# Side-chain changes in a minibinder against an HNH endonuclease

The binder covered a surface of an HNH endonuclease from Rhodospirillales that was made up of helices, strands and loops. This surface was rich in arginine, lysine and histidine, with a few acidic residues and some hydrophobic side chains. All structures and effects on binding were computed, so they are plausible estimates rather than measurements.

Target sequence: MPVRTQPATLGPCPICGRPLIEGPSIDRHHWIPRSKGGSGWSTLHRICHKKIHSLFSEDTLAKEFSSAEALLAHPDIQTFVKWVRKQPPELIGRHAKPNRRRG

Starting 71-residue binder: MRVIRYYSEGDWDEISLEEFLREFKMYGEEGAELEVDEEKGIYSVYEPPLDKILGLDRNDPKYLKRYEIIQ

Predicted starting complex, target first:
């Protein structure tokens, strides 16, 4: 009863560890991109997936970063995760909090 | 007819028409900026606040989410 009216929770994101919530905040990620013949995938947050593709070409993903473990060893991913894990799990841009200019 | 959902320049999967329509509508309702090119069958989802958070060029195909309808 209690959770039937809420979006389904799909477990932790393999990149950031925040819960994956069905809706606009999640995407599929092929660990080896489809352009490189990959077929296996996991659900990630859209923001995590965009960050990954912003940093690495499909060739680099296939050759060097074809797992969550490999990605999480990269310092730019580590820096991003330290920040994103403190954000709401459904962050899609419109949930970005108003800019409080004290820091 | 086939619908290809692109997450990046080279990462994609094939989805049903029903799934595409539901997702595209969902993004619009959640405030994404949608672009429709019916001539090419390309449907793009822009999220400028998310791209701003990440420091990304919204038009870069490396991470622009889009759908291609192939007859």

Each mutant was made from, and compared with, the best design up to that point, called the parent. All changes were in the binder.

## Tyr7 to Arg

Changing Tyr7 to Arg was computed to be strongly unfavorable. The loop tyrosine had rested against target Asp27, Arg28 and His49, whereas the mutant could not be placed reliably. A positive charge beside target Arg28 may have been repelled.

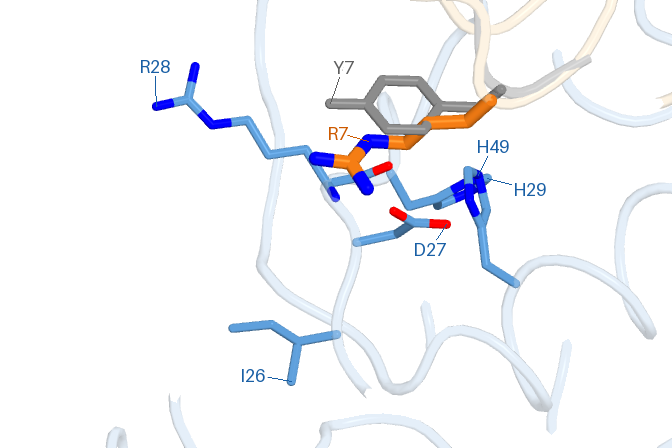
Tyr7 to Arg, overlaid on the parent's pose near target Asp27, Arg28 and His49, with the old side chain gray, the new one orange and target residues blue. Dashes in these pictures mark polar contacts in a single prediction; the discussion ignores those that don't recur across predictions.

## Asp11 to Leu

Leu in place of Asp11 was also computed to be highly unfavorable. This loop aspartate had hydrogen-bonded to target His30 and to the backbone of His30 and Arg34. A leucine side chain cannot accept such bonds, which probably explains why no dependable binding mode emerged.

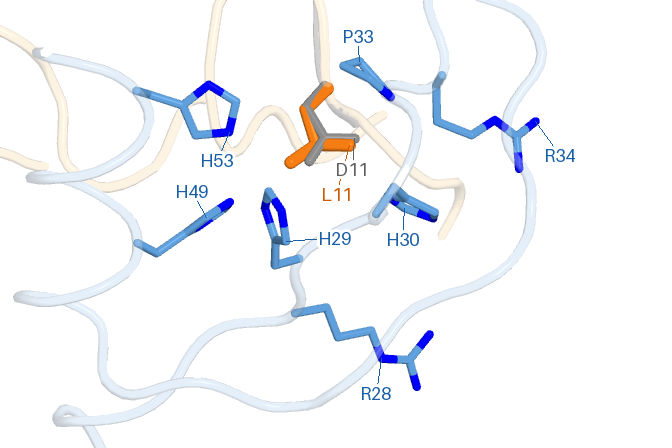
Asp11 to Leu, overlaid on the parent's pose near target His30, Pro33 and Arg34.

## Leu56 to Tyr

The Leu56 to Tyr mutant was computed to be much less favorable than the parent. From a loop, the leucine had lain against target helix residues Lys50 and Ser54. The mutant's placement was uncertain, perhaps because the ring was too bulky there.

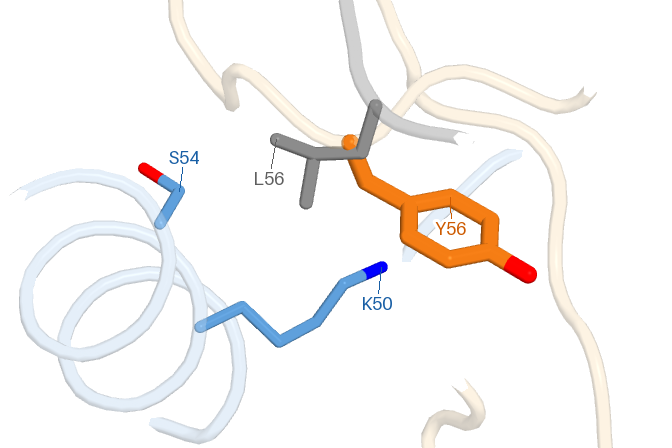
Leu56 to Tyr beside target Lys50 and Ser54.

## Asp51 to Lys and Leu56 to Phe

Together, Asp51 to Lys and Leu56 to Phe were computed to be very unfavorable, with no reliable pose. Asp51, in the second helix, had formed a salt bridge with target Lys50, which Leu56 also touched. Either the charge reversal or another ring at position 56 could have been responsible.

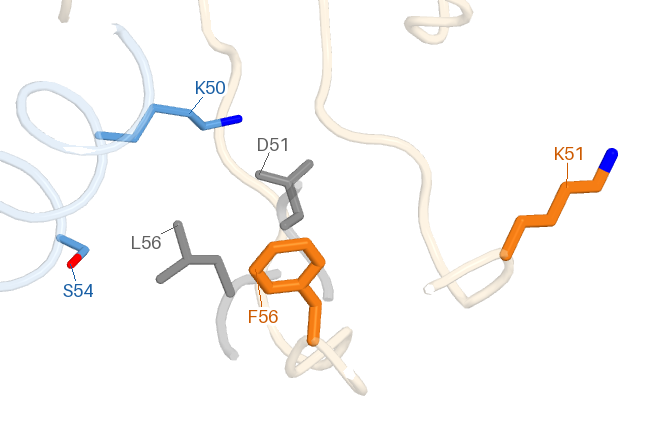
Asp51 to Lys and Leu56 to Phe, overlaid on the parent's pose near target Lys50 and Ser54.

## Tyr63 to Ile

Replacing Tyr63 with Ile was computed to be strongly unfavorable. The loop tyrosine had covered target Lys50 and Ser54, and the complex became poorly defined without it. A short, branched side chain presumably could not supply the same broad surface.

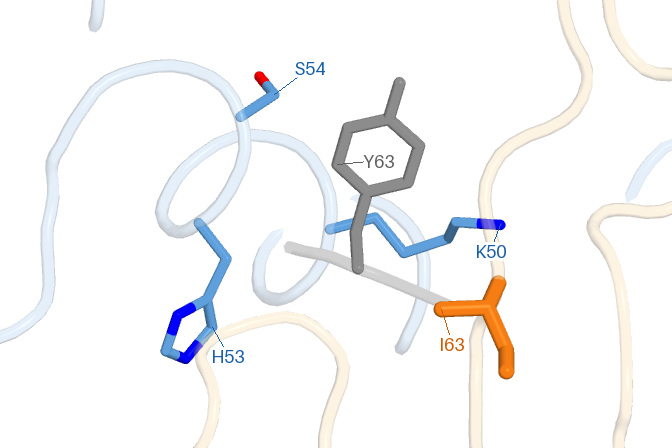
Tyr63 to Ile, overlaid on the parent's pose near target Lys50, His53 and Ser54.

## Asp11 to His and Asp13 to Ser

The pairing of Asp11 to His with Asp13 to Ser was computed to be highly unfavorable and left the pose unresolved. It removed both the carboxylate bonded to target His30 and Arg34 and the one on the second strand that paired with target Arg28. Losing negative charge against this basic patch was a likely cause, although the changes were not separated.

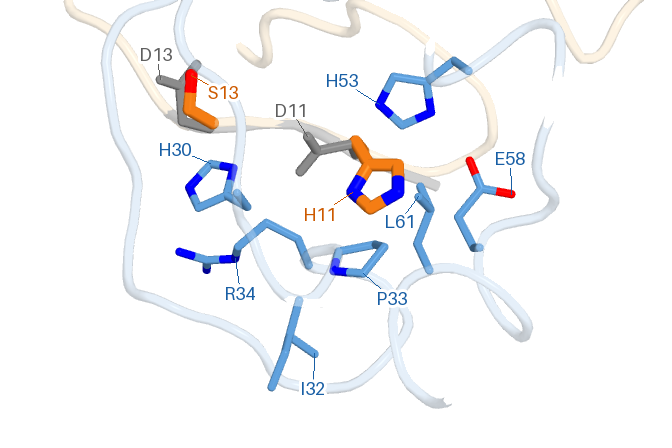
Asp11 to His and Asp13 to Ser, overlaid on the parent's pose near target His30, Arg34 and His53.

## Glu30 to Arg

Glu30 to Arg was computed to be neutral. In the first helix, the glutamate had touched target Pro24 and formed a salt bridge with Arg94. Arginine put a like charge near Arg94 but kept the Pro24 contact and reached target Ile92, while binder Lys62 gained a hydrogen bond to the target's Ser54 backbone. These gains may have offset the lost bridge.

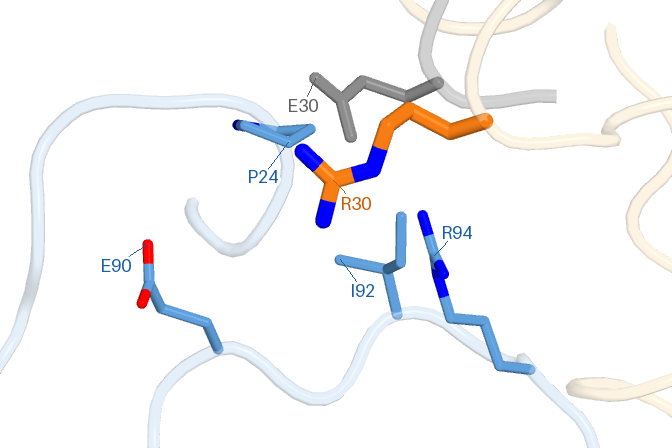
Glu30 to Arg among target Pro24, Ile92 and Arg94.

## Glu30 to Lys

Changing Glu30 to Lys likewise made little computed difference. Lysine lay against target Pro24 and Ile92, and the backbone of binder Gly31 hydrogen-bonded to target His95. The salt bridge to target Arg94 thus appeared dispensable, at least when a long side chain preserved the packing.

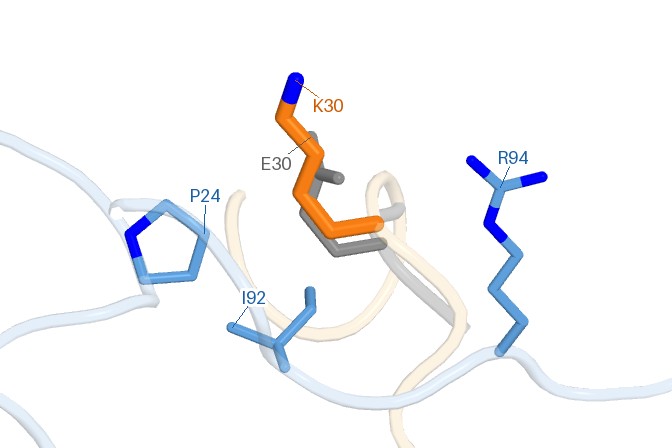
Glu30 to Lys among target Pro24, Ile92 and Arg94.

## Tyr7 to Gly

The Tyr7 to Gly mutant was computed to be about as favorable as the parent. The ring's contacts with target Asp27, Arg28 and His49 gave way to a backbone hydrogen bond with target Arg46. This suggested that the earlier arginine had suffered from its own charge or shape more than from loss of the ring.

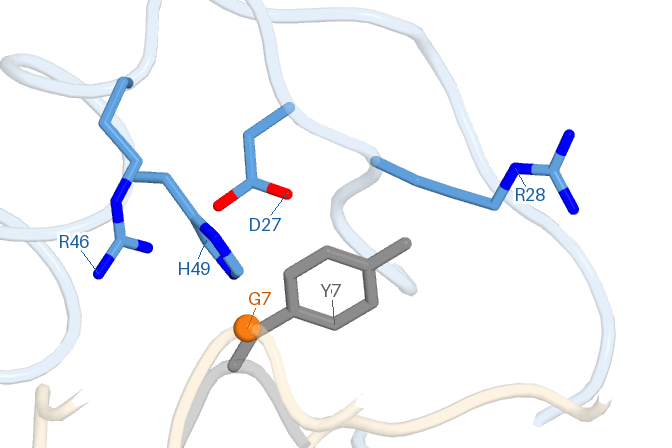
Tyr7 to Gly near target Asp27, Arg28, Arg46 and His49.

## Leu54 to Tyr

Exchanging Leu54 for Tyr was computed to be very unfavorable. From the second helix, the leucine had nestled against target Ile47 and Phe80. The mutant had no trustworthy pose, possibly because this hydrophobic site lacked room for a ring.

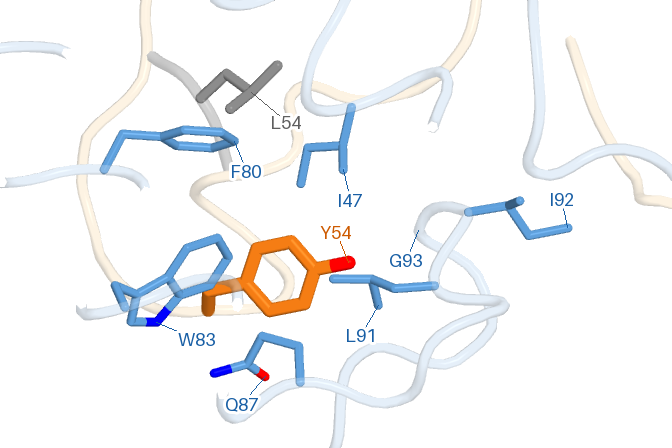
Leu54 to Tyr, overlaid on the parent's pose near target Ile47, Phe80 and Trp83.

## Arg5 to Ala

Arg5 to Ala was computed to be favorable, and this mutant became the parent. On the first strand, the arginine had sat close to target Arg28, so alanine probably relieved repulsion, despite making no lasting contact itself. Binder Asp13 gained a salt bridge with target Arg34, and binder Leu54 reached target Lys50. Packing was lost between binder Tyr7 and target His49, and between binder Leu50 and target Ile92.

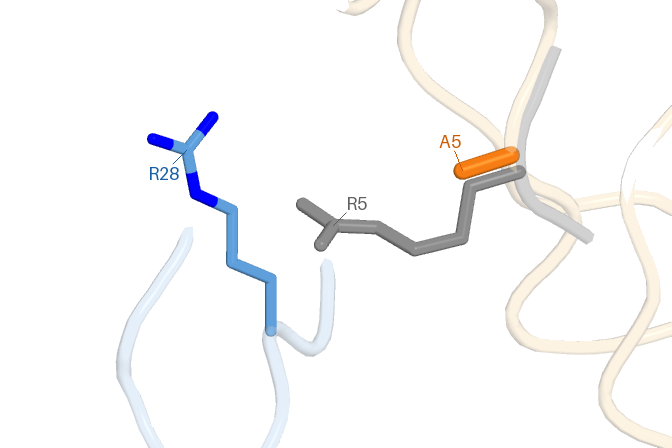
Arg5 to Ala beside target Arg28.

## Lys52 to Leu and Leu54 to Phe

Combining Lys52 to Leu with Leu54 to Phe was computed to be strongly unfavorable, and the pose was uncertain. In the second helix, Lys52 had made no consistent contact, whereas Leu54 had touched target Ile47, Lys50 and Phe80. Crowding by a ring would fit the earlier tyrosine result, but an effect of position 52 could not be excluded.

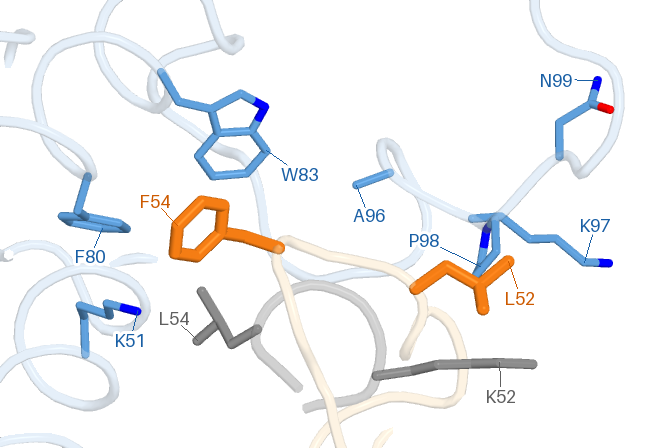
Lys52 to Leu and Leu54 to Phe, overlaid on the parent's pose near target Lys51, Phe80 and Trp83.

## Lys52 to Ser and Tyr63 to Arg

The mutant carrying Lys52 to Ser and Tyr63 to Arg was computed to be far less favorable than the parent and could not be positioned with confidence. Tyr63 had lain across target Lys50, His53 and Ser54, so arginine replaced a flat ring with a positive charge near a lysine. That was a plausible cause, though Lys52 had changed too.

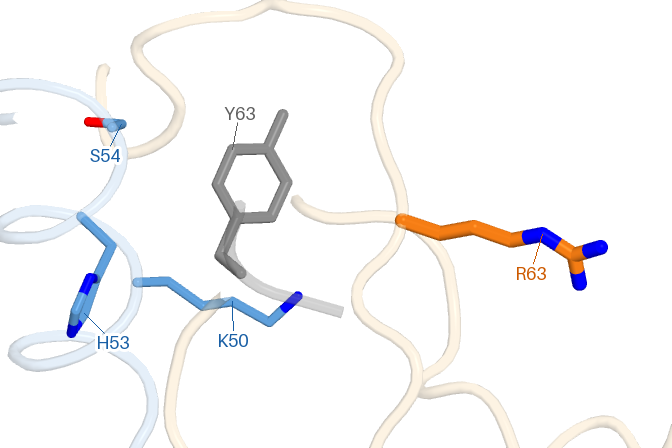
Tyr63 to Arg, overlaid on the parent's pose near target Lys50, His53 and Ser54.

## Tyr7 to Leu and Lys65 to Glu

Tyr7 to Leu with Lys65 to Glu was computed to be highly unfavorable. Leu7 touched target His49 instead of Asp27 and Arg28, and loop residue 65 traded its salt bridge with target Asp27 for one with Arg46. New contacts formed with target Lys50 and Lys51, but binder Asp11 lost its bond to the target's His30 backbone, and the first helix lost packing against target Gly23 and Pro24. These wider losses may have outweighed the gains.

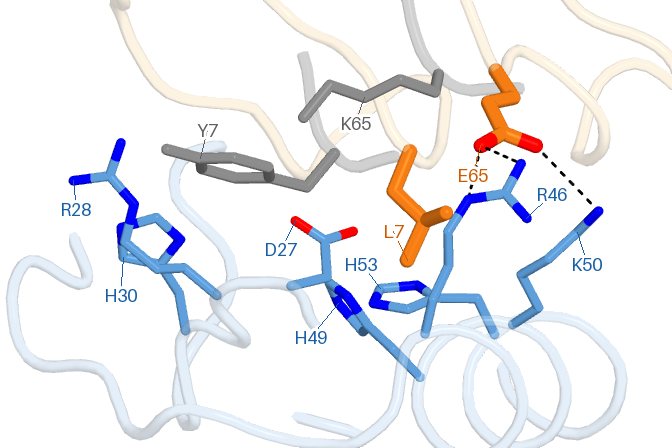
Tyr7 to Leu and Lys65 to Glu near target Asp27, Arg28, Arg46 and His49.

## Ala32 to Leu and Glu47 to Asp

Ala32 to Leu and Glu47 to Asp, both in loops, were jointly computed to be favorable and were carried forward. Alanine had made no persistent contact, whereas leucine grazed target Pro24, Arg46 and Ile92. The shorter acid at position 47 exchanged a salt bridge with target Arg46 for a hydrogen bond to the target's Gly93 backbone. Binder Leu50 reached target Leu91, while some packing against target Arg46 and Lys50 disappeared. A better fit along the target loop around Ile92 was possible, but neither change could be credited alone.

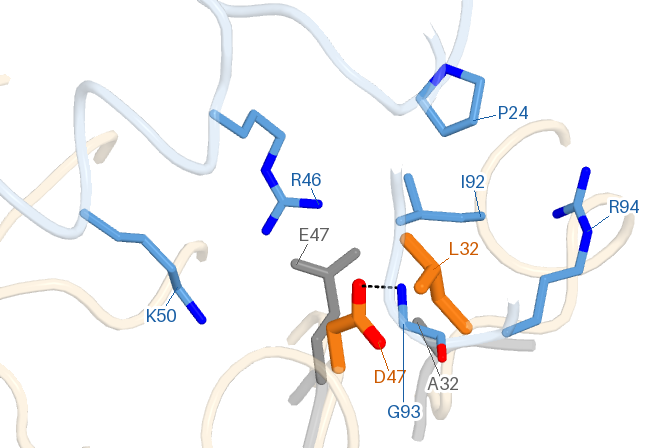
Ala32 to Leu and Glu47 to Asp near target Pro24, Arg46, Ile92 and Gly93.

## Gly10 to Glu

Changing Gly10 to Glu was computed to be favorable, giving a new parent. This loop position kept its backbone hydrogen bonds with target Arg34, Ser35 and Glu58, while the new side chain hydrogen-bonded to Ser35 and packed against Ser35 and Glu58. Binder Tyr7, Asp11 and Leu50 also gained contacts with target His49, Pro33 and Lys50, respectively. The added interactions apparently outweighed the like charge of nearby Glu58.

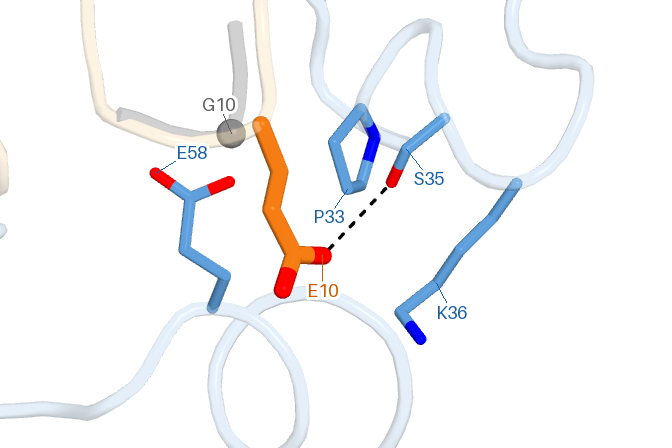
Gly10 to Glu near target Pro33, Ser35, Lys36 and Glu58.

## Glu10 to Gln and Lys65 to Met

Made together, Glu10 to Gln and Lys65 to Met were computed to be strongly unfavorable. Glutamine retained essentially the contacts of glutamate, but methionine lost the salt bridge to target Asp27 and only brushed Arg46. Binder Tyr7 also lost contact with target Asp27 and His49, as did binder Tyr63 with target Lys50. The contacts pointed toward position 65, although the missing charge at position 10 might also have mattered.

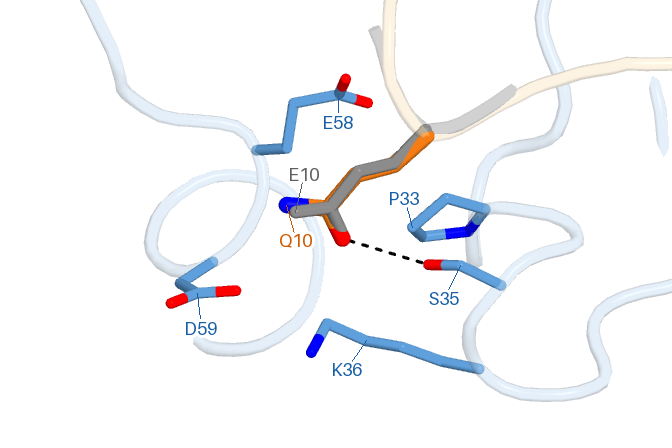
Glu10 to Gln near target Ser35, Lys36 and Glu58.

## Asp47 to Val

Val in place of Asp47 was computed to be very unfavorable, leaving no credible pose. The aspartate had hydrogen-bonded to the backbone of target Gly93. Valine offered neither a side-chain acceptor nor a negative charge for this basic surface, and either loss could have counted.

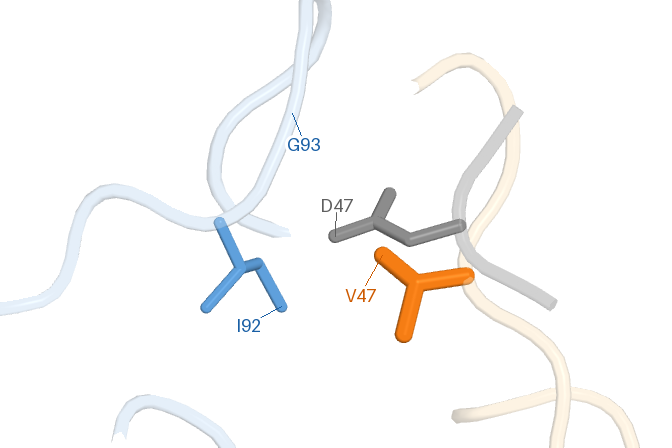
Asp47 to Val, overlaid on the parent's pose near target Ile92 and Gly93.

## Asp13 to Asn and Asp51 to Ser

Asp13 to Asn plus Asp51 to Ser was computed to be highly unfavorable. Asp13 had formed salt bridges with target Arg28 and Arg34 and a hydrogen bond with His30, whereas asparagine only skimmed Arg28 and His30. Ser51 lost the bridge to target Lys50. The binder shifted, and its residues 7, 8 and 10 lost contacts, suggesting that one or both acids had held it in place.

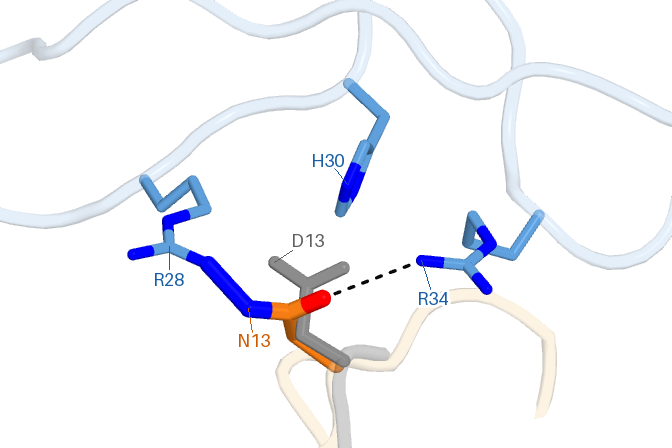
Asp13 to Asn near target Arg28, His30 and Arg34.

## The resulting design

The best design carried Arg5 to Ala, Gly10 to Glu, Ala32 to Leu and Glu47 to Asp. It was computed to be far more favorable than the starting binder, and its interface was predicted with confidence.

Final sequence: MRVIAYYSEEDWDEISLEEFLREFKMYGEEGLELEVDEEKGIYSVYDPPLDKILGLDRNDPKYLKRYEIIQ

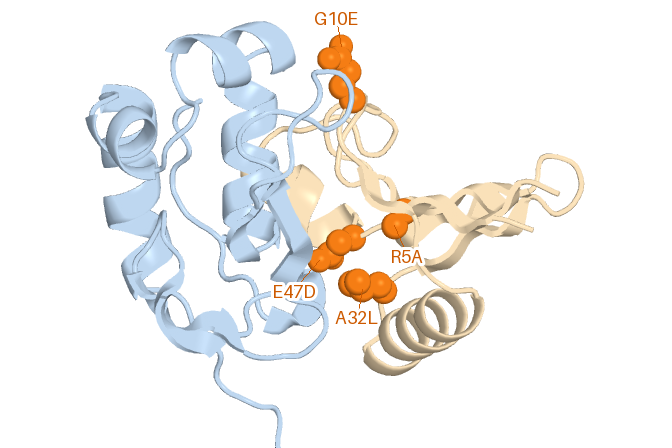
The final complex, with the target pale blue, the binder pale orange and side chains that differ from the start shown as orange spheres.

## What the predictions favored at this surface

The predictions favored an acidic binder face against target Arg28, His30, Arg34 and Ser35. Binder Glu10 and Asp11 supplied hydrogen bonds, Asp13 supplied salt bridges, and small, uncharged Ala5 avoided repulsion. Binder Asp47 suited the target's Gly93 backbone. Asp51 and Lys65 complemented target Lys50 and Asp27, although the evidence for these residues and for Asp13 came only from double mutants.

Packing favored leucine at binder positions 54 and 56 and tyrosine at 63, against the target helix bearing Ile47, Lys50, His53 and Ser54. Binder Leu32, introduced with Asp47, ended up against target Ile92. Position 30 tolerated long side chains of either charge, and position 7 tolerated glycine.

The predictions argued against arginine near target Arg28, aromatic rings at binder positions 54 and 56, isoleucine at 63, and hydrophobic replacements for the aspartates at 11 and 47.